# Shaping a minibinder against a helical surface of ROS kinase

The binder covered a mostly helical surface, rich in aliphatic and aromatic side chains and edged with polar ones. It belonged to a *Rhizoctonia solani* protein annotated as proto-oncogene tyrosine-protein kinase ROS, possibly represented here by a single domain. All structures and judgments of binding were predicted, and none was measured.

Target sequence: MDQSIRWAAPELLEGREAPTDKGDIYSLGMTILEVLTGSQPYAGIDALTALENIISGKLPERPEKYLPSGSKPADLLWSLLNDCWAYDPQQRPAAAKVQDKLGSLVAKFTQEFSAGV

Starting design, a three-helix minibinder of 72 residues: MLSKKRLKKLKKAKKKLGLSDDLFDKTVDILDPVQVFFIDGGEEESKKEWEKEKKKRKKRRKKRRKKRKKKQ

The two are predicted to dock like this:
Amino acid sequence: MDQSIRWAAPELLEGREAPTDKGDIYSLGMTILEVLTGSQPYAGIDALTALENIISGKLPERPEKYLPSGSKPADLLWSLLNDCWAYDPQQRPAAAKVQDKLGSLVAKFTQEFSAGV
Amino acid sequence: MLSKKRLKKLKKAKKKLGLSDDLFDKTVDILDPVQVFFIDGGEEESKKEWEKEKKKRKKRRKKRRKKRKKKQ
């Protein structure tokens, strides 16, 4: 049994749509979360509950240890992840937009490093 | 810093999702400043490691880009 449910967009899990680039953007967001935290999405939540959360549009909790609220670069990265997880696939950013935003975020970290703020 | 385990997960995701080299590179690039600033607390040694790693990736990507142009 494939255990990739936690990375899959709701429209794919419900069989409403075939795999699309927008479903891939959703999965990319979950992958970024996994790598940042070292844990699968919805860590500590059983598979059935995680499935129910995805289908109902309940998103993962913000991992404050890794993305502390009040840090502008952290807030922007979290906002980008939430955009990737938009319930409506058409509201999700295209791959090029995600690429541009990730590049801009790296630059913002560089600015913060140089400025000491 | 980016661990082999985390890099392996990203490489697996690149293949599964069909990510372009450019999107994959940007995804890899965001991991180090998250580590430096939010996990390591912005310590000077972590910042220096990040600068060194940025140079290594730039060099590797330049070589990959040259190989790709040659094949095309």

Each trial changed binder residues in the parent, the best design up to that point, and was compared with it.

## The first two helices and their connecting loop

Trial 1 combined p.Lys9His in helix 1, p.Ser20Pro in the loop and p.Leu23His in helix 2, and predicted affinity decreased sharply. Lys9 had formed a salt bridge with target Glu34, while Leu23 had rested against target Leu28, Val98 and Gln99. The variant could not be placed reliably, so the cause remained unresolved.

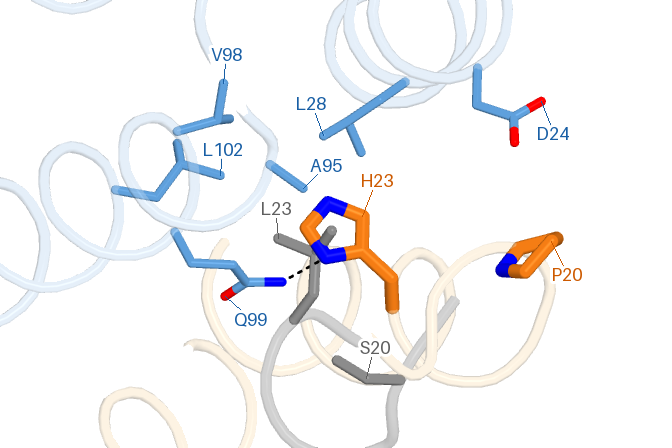
Binder changes p.Leu23His and p.Ser20Pro, old side chains gray and new ones orange, with target Leu28, Val98 and Gln99 in blue. Here and below, any dashes link polar atoms that lie close in one sampled model; the description keeps to bonds found in a majority of the models.

In trial 2, p.Leu19Met in the loop with p.Ile30Val and p.Val34Phe in helix 2 was predicted to strengthen binding, and all were kept. Phe34 retained valine's contacts with target Leu36 and Phe109 and added Leu67, Pro73, Ala74 and Leu77. Met19 settled against target Leu28, while Val30 lost target Phe109. The ring plausibly filled a hydrophobic pocket, although its contribution was not isolated.

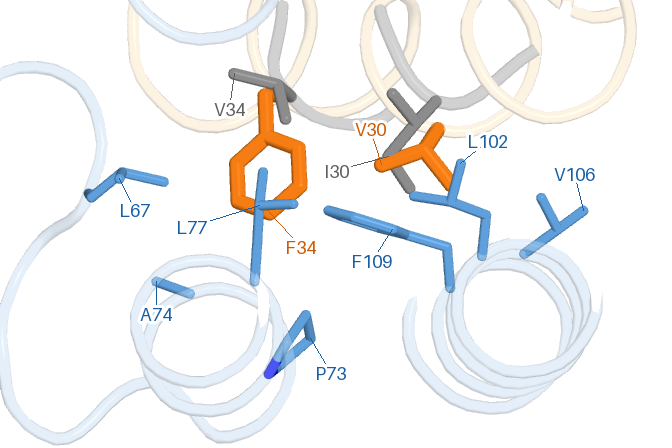
Changes p.Val34Phe and p.Ile30Val with target Leu67, Pro73, Ala74, Leu77 and Phe109.

## The flanking helices and the Val35 edge

Trial 3 paired p.Arg6Lys in helix 1 with p.Glu51Leu in helix 3; the calculation favored the pair, which entered the parent. Lys6 hydrogen-bonded to the target backbone at Val35, whereas arginine had used Leu36. Glu51 had only grazed target Ser114, but Leu51 lay against target Phe113, probably a suitable partner for a nonpolar side chain.

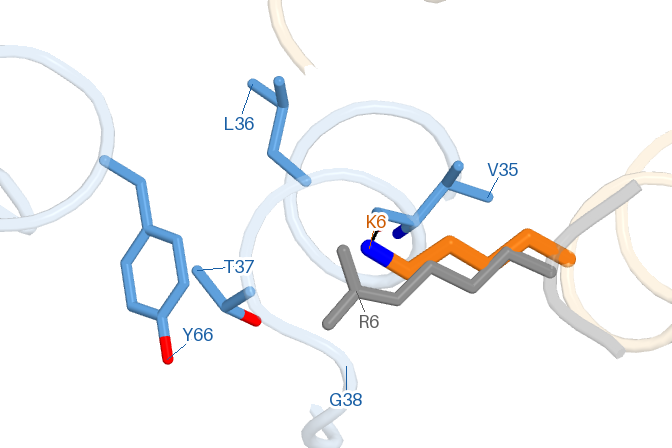
Change p.Arg6Lys beside target Val35 and Leu36.

Trial 4, p.Lys6Arg with p.Leu23Gln, was strongly disfavored by the calculation. Arg6 reproduced lysine's contacts, whereas Gln23 lost target Leu28 and only brushed Ala95 and Gln99. Replacing the hydrophobic leucine with a polar amide therefore seemed the likelier cause.

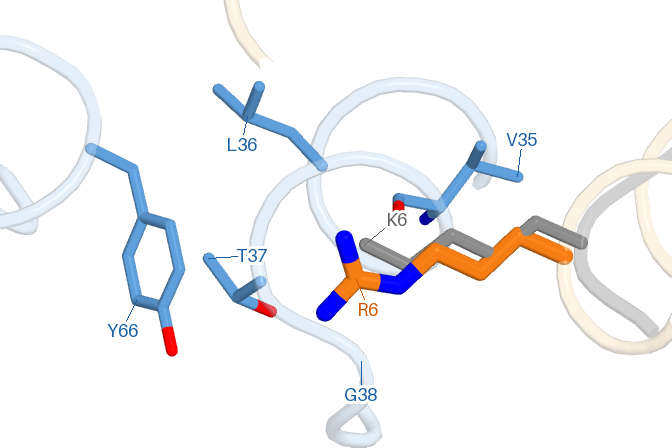
Change p.Lys6Arg beside target Val35 and Leu36.

With p.Leu17Tyr in helix 1 and p.Leu51Tyr in helix 3, trial 5 left predicted affinity about the same, and the parent stood. Tyr17 kept target Asp24 and Ser27 but lost Leu28. Tyr51 added a hydrogen bond to the backbone of target Phe113 and contact with Ser114. Gains and losses may have cancelled.

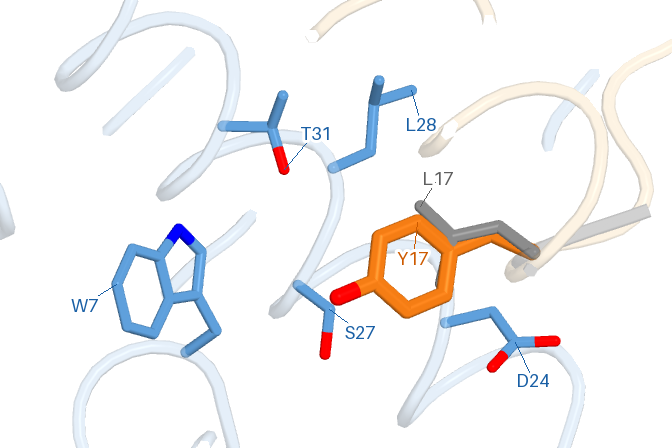
Change p.Leu17Tyr with target Asp24, Ser27 and Leu28.

Trial 6 introduced p.Lys6Phe and p.Ser20Gly, which were predicted to weaken binding greatly. Phe6 touched target Val35 and Gly38, but its ring could not donate lysine's hydrogen bond. Gly20 gave up a marginal contact with target Gln99 and may also have loosened the loop.

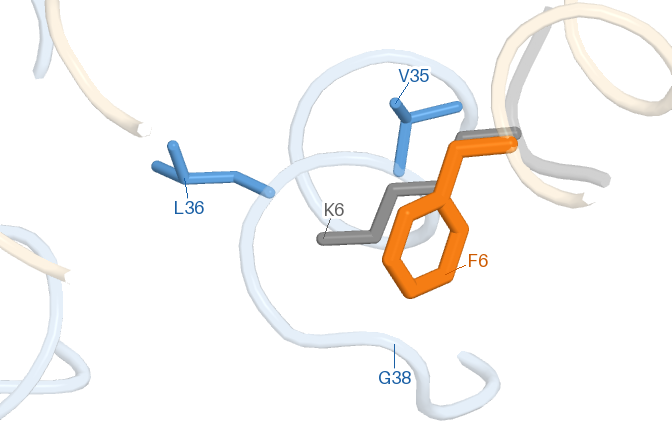
Change p.Lys6Phe with target Val35, Leu36 and Gly38.

In trial 7, p.Lys9Tyr and the helix 2 change p.Asp22Leu made little computed difference and were not kept. Tyr9 exchanged the salt bridge for hydrogen bonds to target Trp7 and Glu34, and lay along Thr31 and Val35, perhaps an even trade. Leu22 made closer contact with target Gln99.

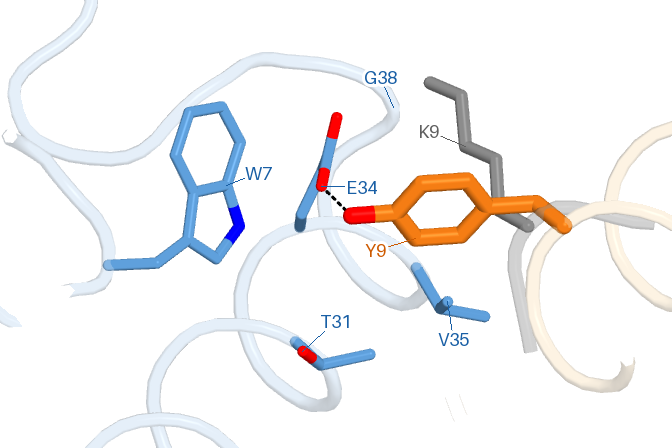
Change p.Lys9Tyr with target Trp7, Thr31 and Glu34.

## Helix 2 and the rim of the site

Trial 8 tested p.Leu2Phe near the amino terminus and p.Pro33Leu in helix 2; predicted affinity held level, leaving the parent in place. Phe2 lost a faint contact with target Val35. Leu33 added target Val106 to proline's contact with Phe109, but binder Phe34 lost that same ring, possibly offsetting the gain.

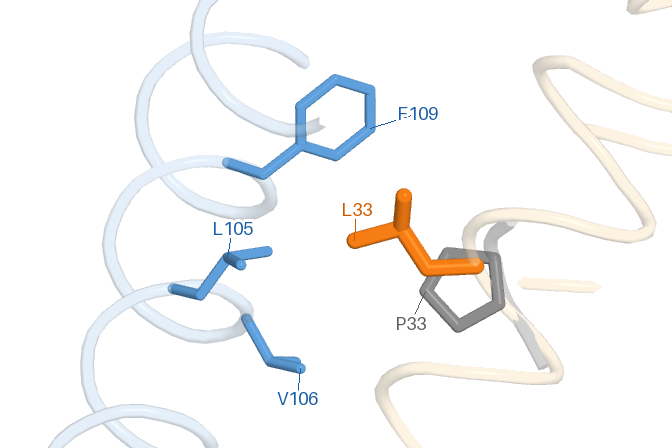
Change p.Pro33Leu with target Leu105, Val106 and Phe109.

After p.Leu2Lys and p.Leu23Thr in trial 9, predicted affinity fell steeply. No dependable model of the complex emerged to explain this. Because Leu2 had scarcely met the target, while Leu23 had contacted its Leu28 and Gln99, the shorter, more polar threonine was the stronger suspect.

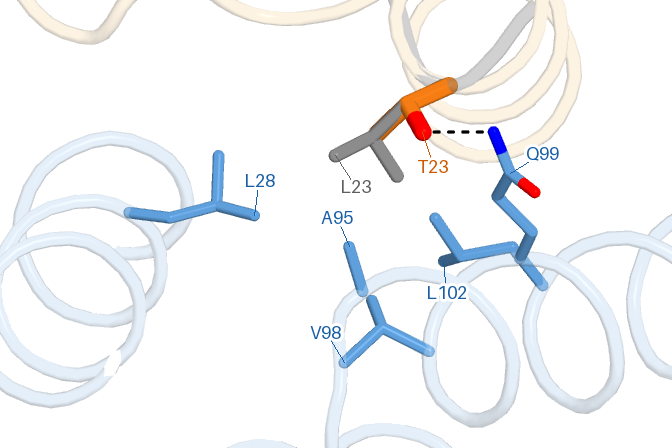
Change p.Leu23Thr with target Leu28, Val98 and Gln99.

Trial 10 joined p.Lys16Arg in helix 1 to p.Pro33Ala, and predicted affinity increased, so both were carried forward. Arg16, like lysine, hardly reached the target. Ala33 kept target Phe109 and gained Phe113, while binder Trp50 met target Thr110. Alanine supplies the backbone amide hydrogen that proline lacks and may have steadied helix 2.

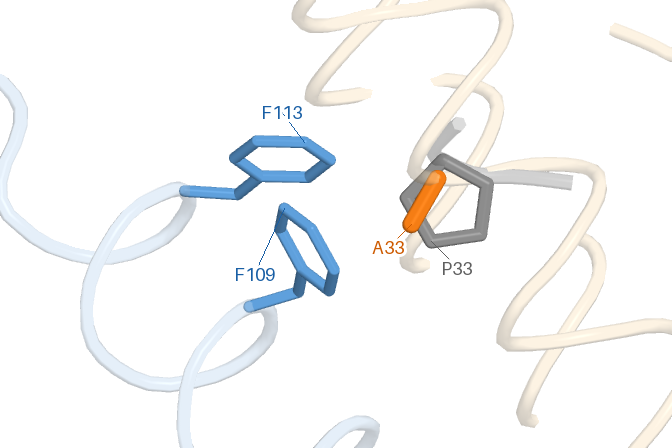
Change p.Pro33Ala with target Phe109 and Phe113.

Trial 11 comprised p.Asp22His and p.Ile39Leu in helix 2 and p.Lys47Phe in helix 3, and the calculation disfavored it. His22 lost the hydrogen bond that aspartate made to target Gln99 in this parent. Leu39 and Phe47 kept target Tyr66 and Phe113, respectively, but binder Leu51 lost Phe113. Either loss could have mattered.

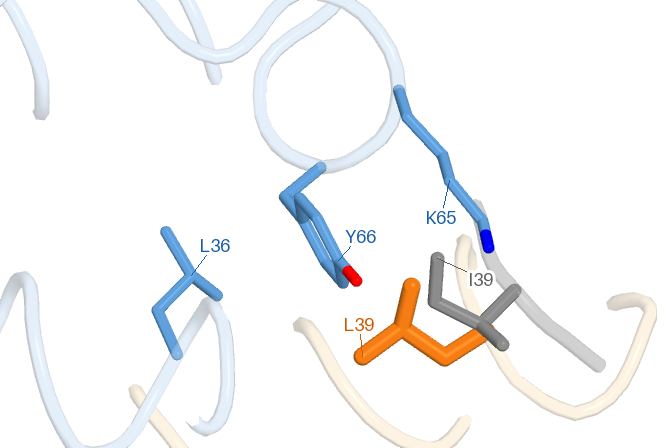
Change p.Ile39Leu with target Leu36, Lys65 and Tyr66.

## The Val35 edge and the neighboring pocket

In trial 12, p.Leu2Met, p.Lys6Tyr and p.Leu51Ser were predicted to weaken binding. Met2 preserved contact with target Val35, but Tyr6 shifted the backbone hydrogen bond from target Val35 to Gly38. Ser51 kept target Phe113 and lost Thr110. The displaced bond or the smaller nonpolar surface might have been responsible.

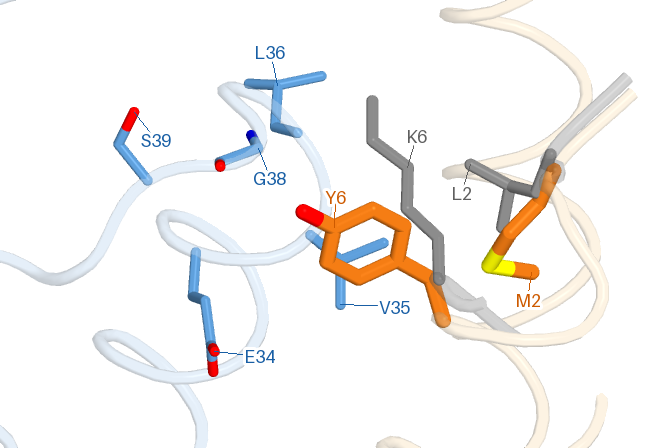
Changes p.Lys6Tyr and p.Leu2Met with target Val35 and Gly38.

Trial 13, p.Lys6Leu with p.Phe34Leu, brought a large decrease in predicted affinity. Leu6 lost the hydrogen bond and merely skimmed target Val35 and Gly38, while Leu34 no longer reached target Pro73 or Ala74. Hydrophobicity alone apparently did not suffice, although the two effects could not be separated.

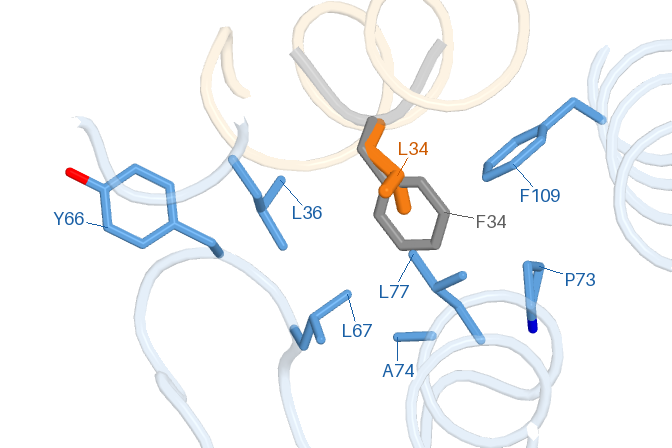
Change p.Phe34Leu with target Leu36, Pro73, Ala74 and Phe109.

## Around the target helix from Gln99 to Phe113

Trial 14 combined p.Leu17Asn, p.Lys26Leu and p.Lys47Val, one in each helix, with essentially no effect on predicted binding, and none was retained. Asn17 kept target Asp24 but lost Ser27 and Leu28. Leu26 still met target Gln99 and Gly103, and Val47 target Phe113, suggesting that neither lysine's charge was essential.

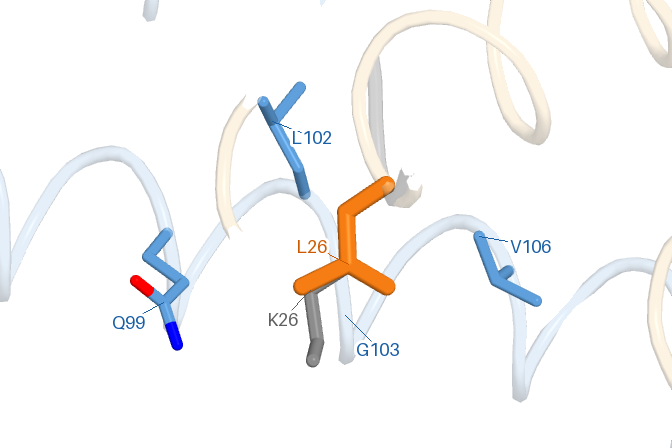
Change p.Lys26Leu with target Gln99, Leu102 and Gly103.

Trial 15 placed p.Asp29Ser and p.Phe37Glu in helix 2, was favored by the calculation, and became the parent. Ser29 largely withdrew from target Val106. Glu37 kept target Phe109 and Phe113 but brought its negative charge close to Glu112. Although binder Lys26 regained target Leu102, the contacts did not readily explain the improvement.

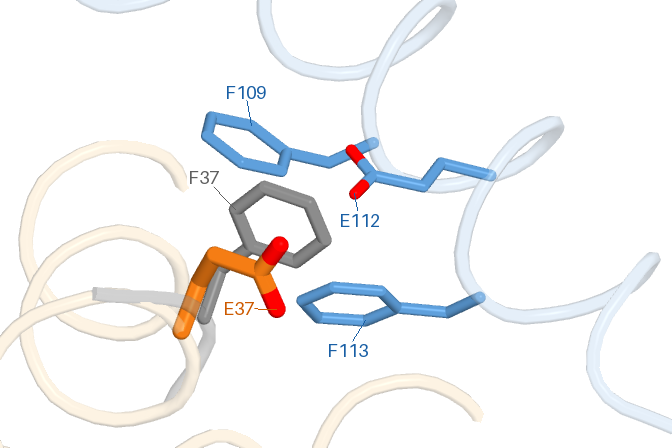
Change p.Phe37Glu with target Phe109, Glu112 and Phe113.

In trial 16, p.Lys26Ile in helix 2 with p.Lys54Asn and p.Lys62Glu in helix 3 increased predicted affinity, and all were adopted. Ile26 kept target Gln99 and Leu102 but lost Gly103. Asn54 replaced packing against target Val106 and Thr110 with a hydrogen bond to Thr110, and position 62 remained without stable contact. The new bond, or a nonpolar neighbor for Leu102, may have helped.

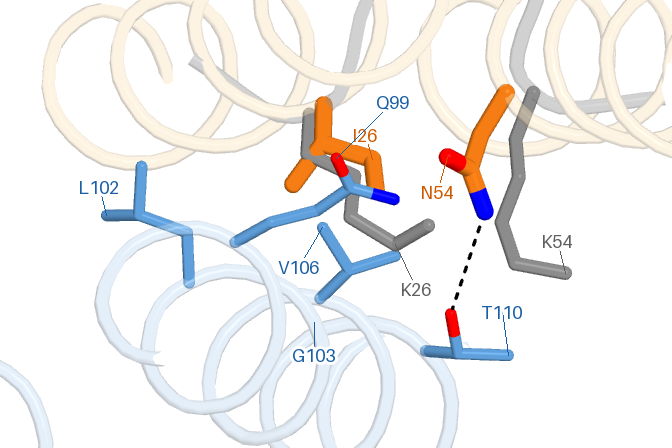
Changes p.Lys26Ile and p.Lys54Asn with target Gln99, Leu102 and Thr110.

Trial 17, p.Asp22Ala with p.Leu23Arg, decreased predicted affinity. Ala22 lost a slight contact with target Gln99, which Arg23 still touched. Elsewhere, binder Leu17, Met19 and Thr27 lost target Ser27, Leu28 and Ile32, respectively, suggesting that the long, charged arginine disturbed nearby packing.

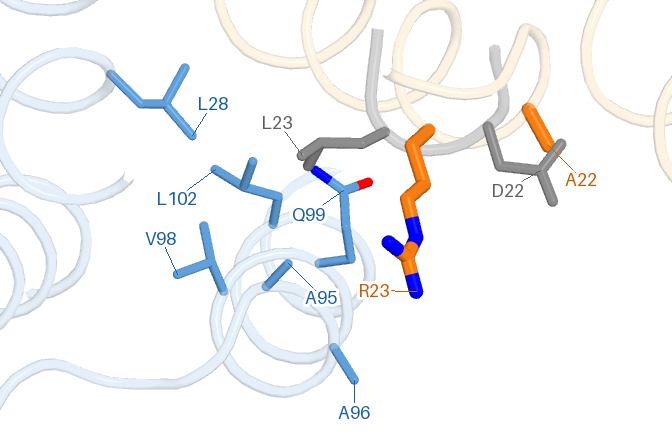
Changes p.Leu23Arg and p.Asp22Ala with target Leu28, Val98 and Gln99.

## The interface as a whole

The best design came from trial 16 and also carried the changes of trials 2, 3, 10 and 15. Its interface was modelled with confidence, and the calculation favored it over the start by a wide margin.

Final sequence: MLSKKKLKKLKKAKKRLGMSDDLFDITVSVLDAFQVEFIDGGEEESKKEWLKENKKRKKRREKRRKKRKKKQ

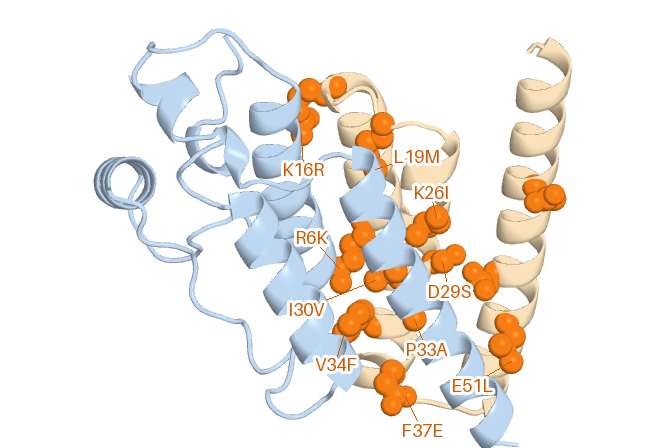
The final complex, target pale blue and binder pale orange, with side chains that differ from the start as orange spheres.

The predictions favored a hydrophobic center on binder helix 2: an aromatic ring at position 34 reaching target Pro73 and Ala74, leucine at 23, and aliphatic residues at 26, 30 and 31. Small Ala33 and bulkier Trp50 and Leu51 covered the target's Phe109–Phe113 patch. At the edges, favored designs offered hydrogen-bonding side chains, Lys6 to the target backbone at Val35 and Asn54 to target Thr110. Binder positions 9 and 17 appeared more tolerant.

Because changes always came in groups, these preferences remained inferences. With that caveat, the predictions argued against polar or charged residues at binder position 23, aromatic or aliphatic replacements for Lys6, and shrinking Phe34 to an aliphatic side chain.